# Editing a nanobody against an ester cyclase

The target was an ester cyclase from Betaproteobacteria.

Target sequence: MSDHQAVIRQLYKEGFNQGRLELLDRLCASDFMASPGDKGLAAFAQGVEALRAGFPDVRFEIEDLFGEGDRVAVRWRFEAIHAGPFQGHAATGRRVTQTANVIYQFKEGKIWRAWIQVDRLGLLQQIIP

Starting nanobody, numbered sequentially along the chain: QVQLVESGGGLVQAGGSLRLSCAASGFTVSTNQMNWFRRAPGKEREFVAAIRAGDGRTFYTDSVQGRFTISRDHAKNTVSLQMNSLRPEDTAVYYCAATIKRGSGYKRYWGQGTRVTVSA

Structure prediction before any mutation:
């Protein structure tokens, strides 16, 4: 497992799944940017917090992780209960799944860029009546 | 200032019952989503139960479904967790949490936790 891949596993296990989002200040470059939406680090962390609020049992599972050069590709999924407010929708009790592909780019040992393809519409379709 | 204070934890034998209480101040329990979470030794904090703002519909993680009941008391501004048929696996620190609208998003507030130990 490369050093970059180990950082990505730490991001998911400790940052996202344990809610230690202050860890991002250490793992990410100060000029981190996520696409789409040109999200800086604070906005990126807020998106994760929104998921954790709407889906309190969310746990990101890494299904594929591989790297080449300064890039790491991740395929992840989660299953969770819609047991909190999410994007204007009160909890429904429905069990949902979400999948995504992300490419992370590193610069000087830190996460510098993220390109995120996530099926958010598919998630919303599972909680809208 | 939002505050959440849990109580009612303790030591209980497997098969027994406990009732946890969470006193809330700085907001109204019935108009906000309230949760219970727990952290077992050496594990991550996990969702246990939720009660929805307004109509009070309840939701549970699979492992406690049918054994635990979340409820609230508007007059006392409290949330409770009735835990029946307790198992050693339920041993954890239990946390009360509130999800409150702040600006265009939501912020989650946590209590300090109350320890539950279930002996075999």
């Amino acid at each position: 497992m490369s050093d970059h891949q180990a950082v990505i596993r730490q991001l998911y296990k400790e940052g996202f799944n344990q809610g230690r989002l202050e860890l991002l200040d250490r793992l990410c470059a100060s000029d981190f940017m996520a696409s789409p939406g040109d999200k800086g680090l604070a906005a990126f962390a807020q998106g994760v917090e929104a998921l954790r609020a709407g889906f309190p049992d969310v746990r990101f599972e890494i299904e594929d992780l591989f790297g080449e050069g300064d890039r790491v590709a991740v395929r992840w999924r989660f299953e969770a209960i819609h047991a909190g407010p999410f994007q204007g929708h009160a909890a429904t009790g429905r069990r949902v799944t979400q999948t995504a592909n992300v490419i992370y780019q590193f610069k000087e040992g830190k996460i510098w860029r993220a390109w995120i393809q996530v099926d958010r519409l598919g998630l919303l379709q599972q909680i809208i009546p | 200032q939002v505050q959440l204070v849990e109580s009612g934890g303790g030591l209980v034998q497997a098969g027994g019952s406990l009732r946890l209480s969470c006193a809330a101040s700085g907001f109204t329990v019935s108009t906000n989503q309230m949760n219970w979470f727990r952290r077992a030794p050496g594990k991550e904090r996990e969702f246990v139960a939720a009660i929805r703002a307004g109509d009070g519909r309840t939701f549970y993680t699979d492992s406690v479904q049918g054994r635990f009941t979340i409820s609230r008391d508007h007059a006392k501004n409290t949330v409770s967790l009735q835990m029946n048929s307790l198992r050693p696996e339920d041993t954890a620190v239990y946390y009360c949490a509130a999800t409150i609208k702040r600006g265009s998003g939501y912020k989650r507030y946590w209590g300090q936790g109350t320890r539950v130990t279930v002996s075999a």

Nothing was measured in a lab: the structures were predicted, and each effect was judged from the model's scoring of the interface.

## Arginine 57 to serine

Changing the binder's arginine 57 to serine, in CDR2, was predicted to weaken binding. Arg57 had hydrogen-bonded to the backbone of target Thr92, whereas serine, probably too short to reach, made no lasting contact. New packing elsewhere, against target Ala90 and Pro56, did not compensate.

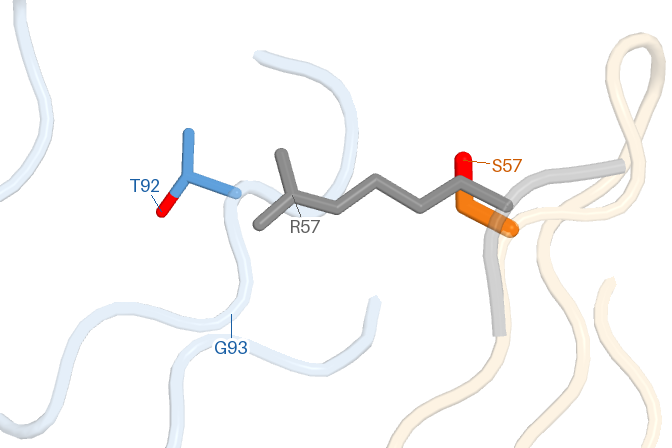
Arginine 57 (gray) to serine (orange), with target Thr92 and Gly93 in blue. In every panel, a dashed line is a polar contact in that particular model; some don't hold up in repeat predictions, and the text doesn't count them.

## Phenylalanine 59 to isoleucine

The CDR2 edit of phenylalanine 59 to isoleucine was predicted to be harmless, but brought no gain and was not kept. The ring had rested against target Ala83, Ala91, Thr92 and Gly93. Isoleucine retained all but Thr92, and binder Arg52 gained packing against target Ala90, so an aromatic ring seemed dispensable in this setting.

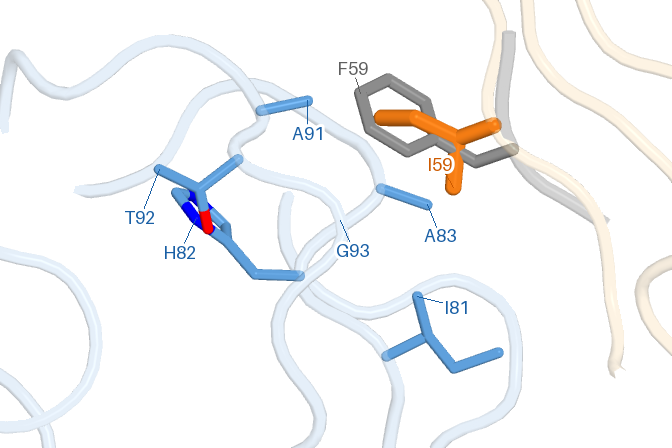
Phenylalanine 59 to isoleucine, with target Ala83, Ala91, Thr92 and Gly93.

## Phenylalanine 59 to histidine

Changing phenylalanine 59 to histidine gave a variant that scored far below the starting design. The model could no longer place the binder reliably. A polar ring may be a poor partner for the target alanines that phenylalanine had covered.

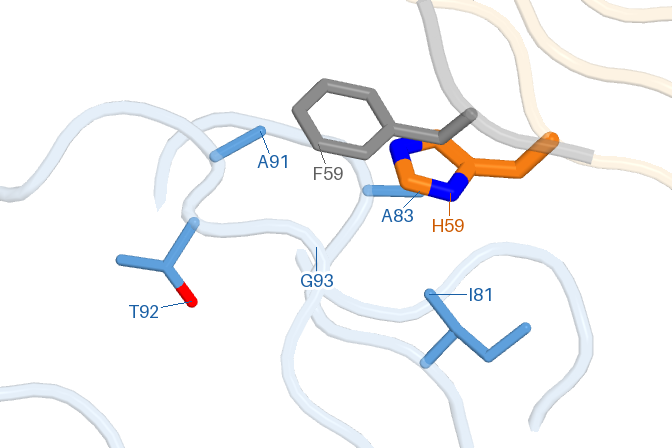
Phenylalanine 59 to histidine, near target Ile81, Ala83 and Ala91 through Gly93.

## Arginine 57 to isoleucine

The modelled interface deteriorated on changing arginine 57 to isoleucine. As with serine, the hydrogen bond to target Thr92 disappeared and no stable contact replaced it. Hydrophobic bulk apparently could not stand in for a long, charged side chain.

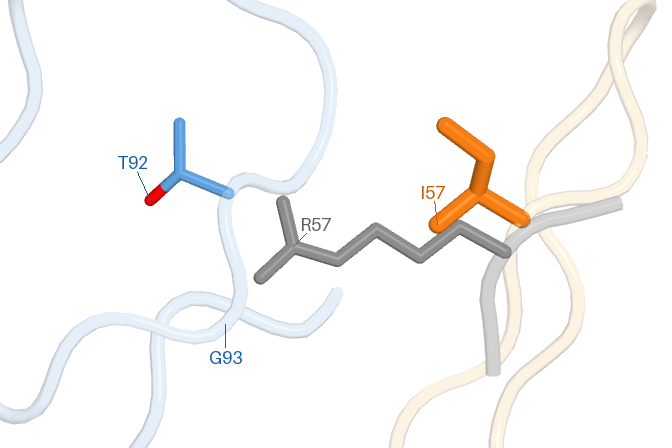
Arginine 57 to isoleucine, beside target Thr92 and Gly93.

## Arginine 57 to proline

Editing arginine 57 to proline was predicted to weaken binding greatly, and left the binder's placement uncertain. Proline cannot donate a hydrogen bond to target Thr92, and its constrained backbone may also have distorted CDR2.

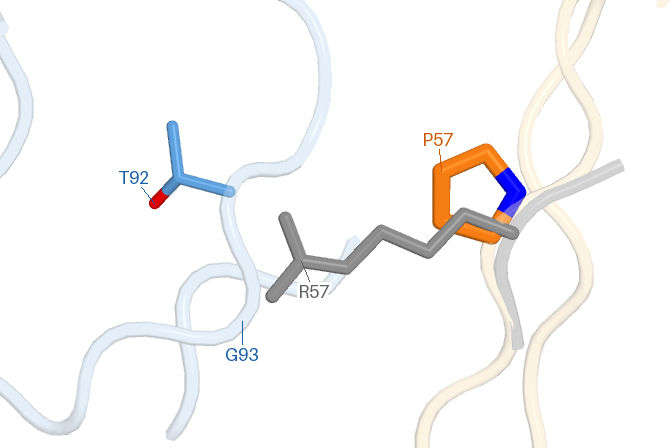
Arginine 57 to proline, overlaid on the earlier pose, with target Thr92 and Gly93.

## Alanine 50 to arginine

The variant changing alanine 50 to arginine, in CDR2, was far inferior by the score. Ala50 had only grazed target Ala83, and with arginine no dependable arrangement of the complex emerged. There was probably too little room for a large, charged residue.

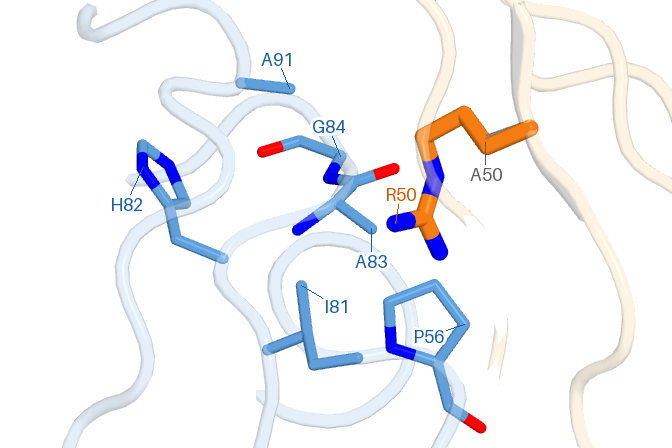
Alanine 50 to arginine, overlaid on the earlier pose, near target Pro56 and Ile81 through Gly84.

## Arginine 108 to glycine

In CDR3, changing arginine 108 to glycine was predicted to be harmful. Despite their like charges, binder Arg108 had lain against target Arg52 and hydrogen-bonded to its backbone. Glycine held no persistent contact, and binder Glu44 also lost its packing against target Gln18. The missing side chain, or a more flexible loop, could explain the decline.

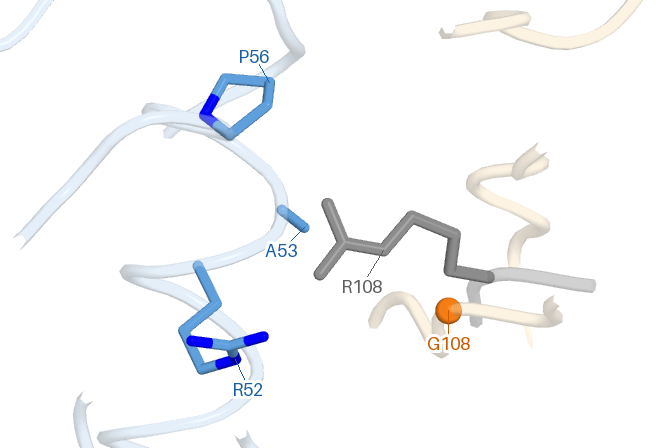
Arginine 108 to glycine, with target Arg52, Ala53 and Pro56.

## Glutamine 33 to tyrosine

In CDR1, changing glutamine 33 to tyrosine was predicted to strengthen binding greatly, and this variant became the best design so far. Glutamine had hydrogen-bonded to the backbone of target Ala83. Tyrosine instead lay against target Gly84, Pro85 and Ala91 and bonded to the Ala91 backbone, while binder Arg52 stopped packing against Ala91. A flat ring with a polar tip plausibly suits this loop of small residues and accessible backbone.

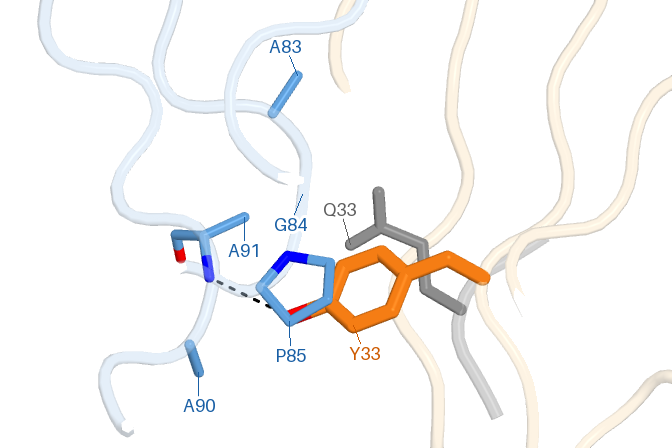
Glutamine 33 to tyrosine, with target Ala83, Gly84, Pro85 and Ala91.

## Arginine 52 to proline

With Tyr33 in place, changing the binder's arginine 52 to proline made the modelled interface deteriorate sharply. This CDR2 arginine had hydrogen-bonded to the backbone of target Ala91, which proline merely leaned against. Binder Tyr33 also lost both its bond and its packing with Ala91, suggesting that the disturbance spread beyond the edited residue.

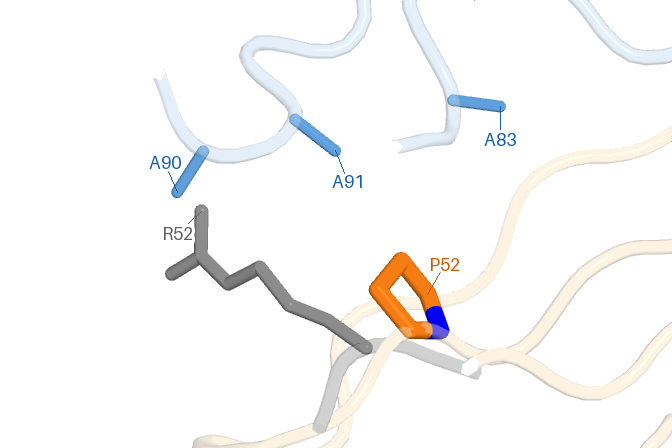
Binder arginine 52 to proline, beside target Ala83, Ala90 and Ala91.

## Tyrosine 33 to tryptophan

The edit of tyrosine 33 to tryptophan scored far below the best design so far. No trustworthy pose was found. The larger ring may not fit against target Gly84 and Pro85, and it lacks the hydroxyl that presumably reached the Ala91 backbone.

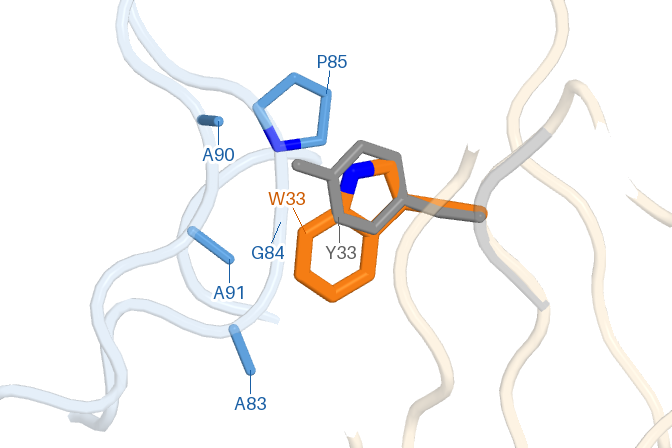
Tyrosine 33 to tryptophan, overlaid on the earlier pose, with target Gly84, Pro85 and Ala91.

## Tyrosine 33 to phenylalanine

Changing tyrosine 33 to phenylalanine was predicted to be very harmful, and the model became unsure where the binder sat. Because only the hydroxyl was removed, the result suggested that the hydrogen bond to target Ala91 mattered and that the ring alone was insufficient.

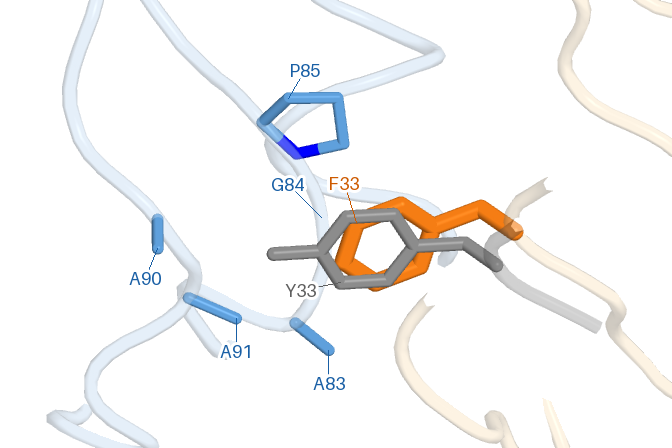
Tyrosine 33 to phenylalanine, near target Gly84, Pro85 and Ala91.

## Phenylalanine 59 to asparagine

The variant changing phenylalanine 59 to asparagine scored far below the best design so far. Packing against target Ala83, Ala91 and Gly93 gave way to faint contact with Ile81, Ala83 and Gly93, and the binder shifted. Like histidine, asparagine was probably too polar for this patch.

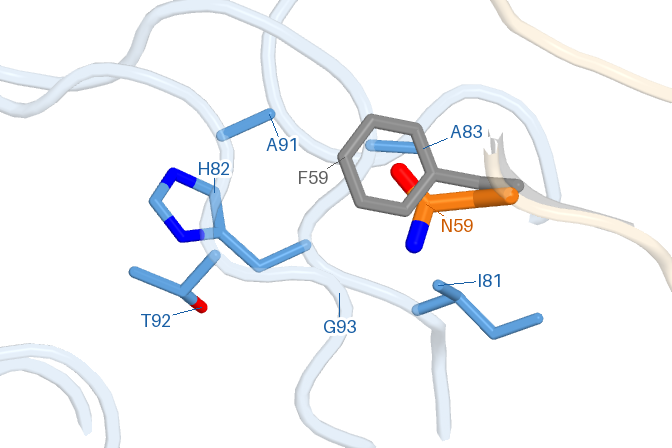
Phenylalanine 59 to asparagine, with target Ile81, Ala83, Ala91 and Gly93.

## Arginine 108 to lysine

Editing arginine 108 to lysine left predicted binding about the same, and arginine was retained. Lysine lost the backbone hydrogen bond and only brushed target Arg52, while binder Phe59 picked up packing against target Thr92. Together with the glycine variant, this suggested that length or positive charge mattered more than that particular bond.

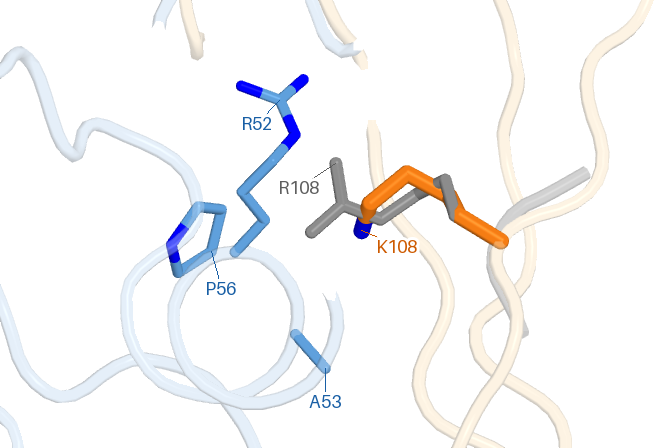
Arginine 108 to lysine, beside target Arg52, Ala53 and Pro56.

## Phenylalanine 59 to leucine

Changing phenylalanine 59 to leucine was predicted to weaken binding severely. The binder could not be positioned with confidence, so contacts did not explain why leucine differed from isoleucine. Shape may matter as well as hydrophobicity, although isoleucine was tried before Tyr33 was introduced, which limits the comparison.

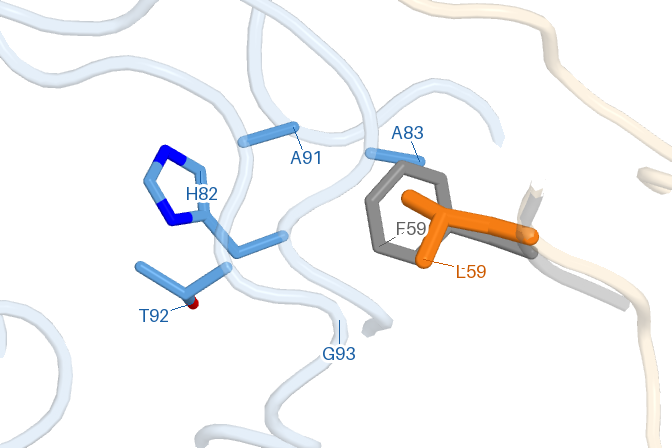
Phenylalanine 59 to leucine, near target Ala83 and Ala91 through Gly93.

## Asparagine 35 to valine

The modelled interface improved on changing asparagine 35 to valine in CDR1, and this variant, which also carried Tyr33, became the best design so far. Both residues made only marginal contact with target Pro56, leaving the gain unexplained by contacts. A nonpolar residue may simply sit more comfortably near the proline ring.

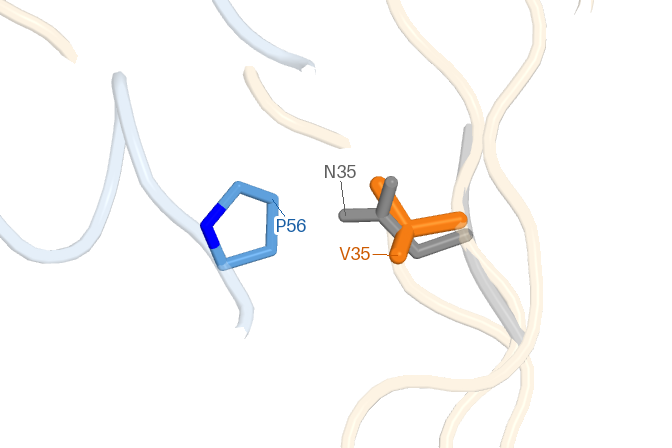
Asparagine 35 to valine, beside target Pro56.

## Tyrosine 33 to glutamine

Reverting tyrosine 33 to glutamine, with Val35 retained, was far inferior by the score. Glutamine bonded to the backbone of target Ala83 again and rested against Pro85, and binder Arg52 recovered its packing with target Ala91. These contacts apparently could not replace those of tyrosine with target Gly84 and Ala91.

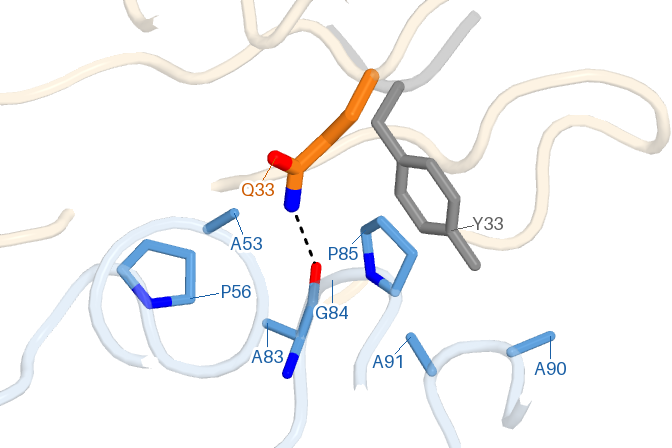
Tyrosine 33 to glutamine, with target Ala83, Gly84, Pro85 and Ala91.

## Arginine 57 to lysine

The edit of arginine 57 to lysine scored about level with the best design so far and was not carried forward. Lysine only skimmed target Thr92, without arginine's hydrogen bond. Since serine, isoleucine and proline had all scored lower, a long, positive side chain seemed more important than the bond itself.

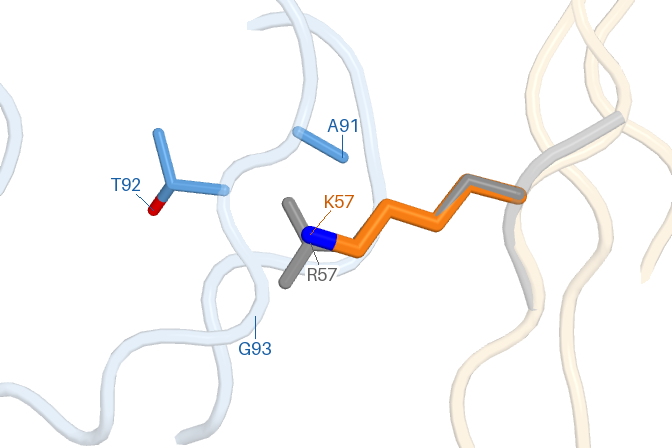
Arginine 57 to lysine, near target Ala91, Thr92 and Gly93.

## Tyrosine 106 to asparagine

Changing tyrosine 106 to asparagine in CDR3 was predicted to be strongly harmful. Tyr106 had lain against target Pro85, and without it the model settled on no reliable complex. Aromatic rings pack well against proline, and a small amide probably could not supply that surface.

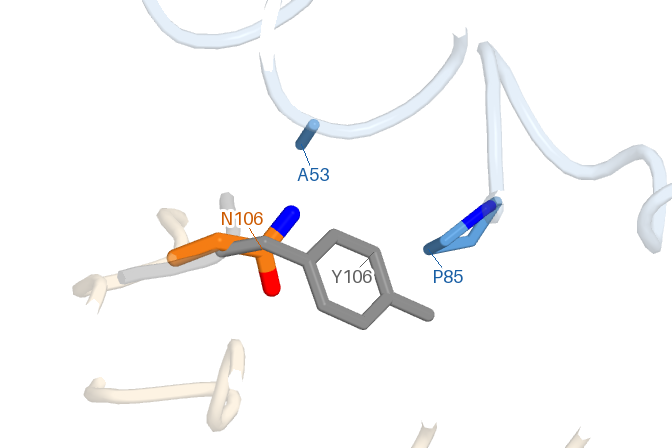
Tyrosine 106 to asparagine, overlaid on the earlier pose, with target Ala53 and Pro85.

## Final design and what the predictions favored

The best design overall combined glutamine 33 to tyrosine with asparagine 35 to valine. It scored far above the start, and its interface was modelled with confidence.

Final sequence: QVQLVESGGGLVQAGGSLRLSCAASGFTVSTNYMVWFRRAPGKEREFVAAIRAGDGRTFYTDSVQGRFTISRDHAKNTVSLQMNSLRPEDTAVYYCAATIKRGSGYKRYWGQGTRVTVSA

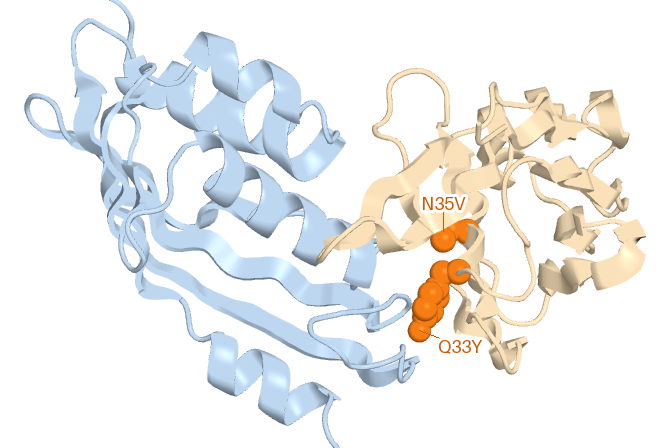
The final complex, with the target pale blue, the binder pale orange and the edited Tyr33 and Val35 as orange spheres.

The predictions favored a binder that covered the target's small loop residues and hydrogen-bonded to their backbone. Binder position 33 needed tyrosine, apparently for both ring and hydroxyl, against target Gly84, Pro85 and Ala91. Also favored were binder Tyr106 against target Pro85, binder Arg52 at the backbone of target Ala91, and valine at 35. Position 59 suited phenylalanine, with isoleucine tolerated in the starting design, while 57 and 108 accepted either arginine or lysine.

Other contacts in the final model went untested: binder Phe37 and Phe47 around target Pro56, binder Glu44 against target Gln18, binder Thr99 against target Pro85, and a salt bridge from binder Asp62 to target Arg95.

In the binder, the predictions disfavored proline at 52 or 57, arginine at 50, polar residues or leucine at 59, short side chains at 57, 106 or 108, and even close aromatic relatives of tyrosine at 33.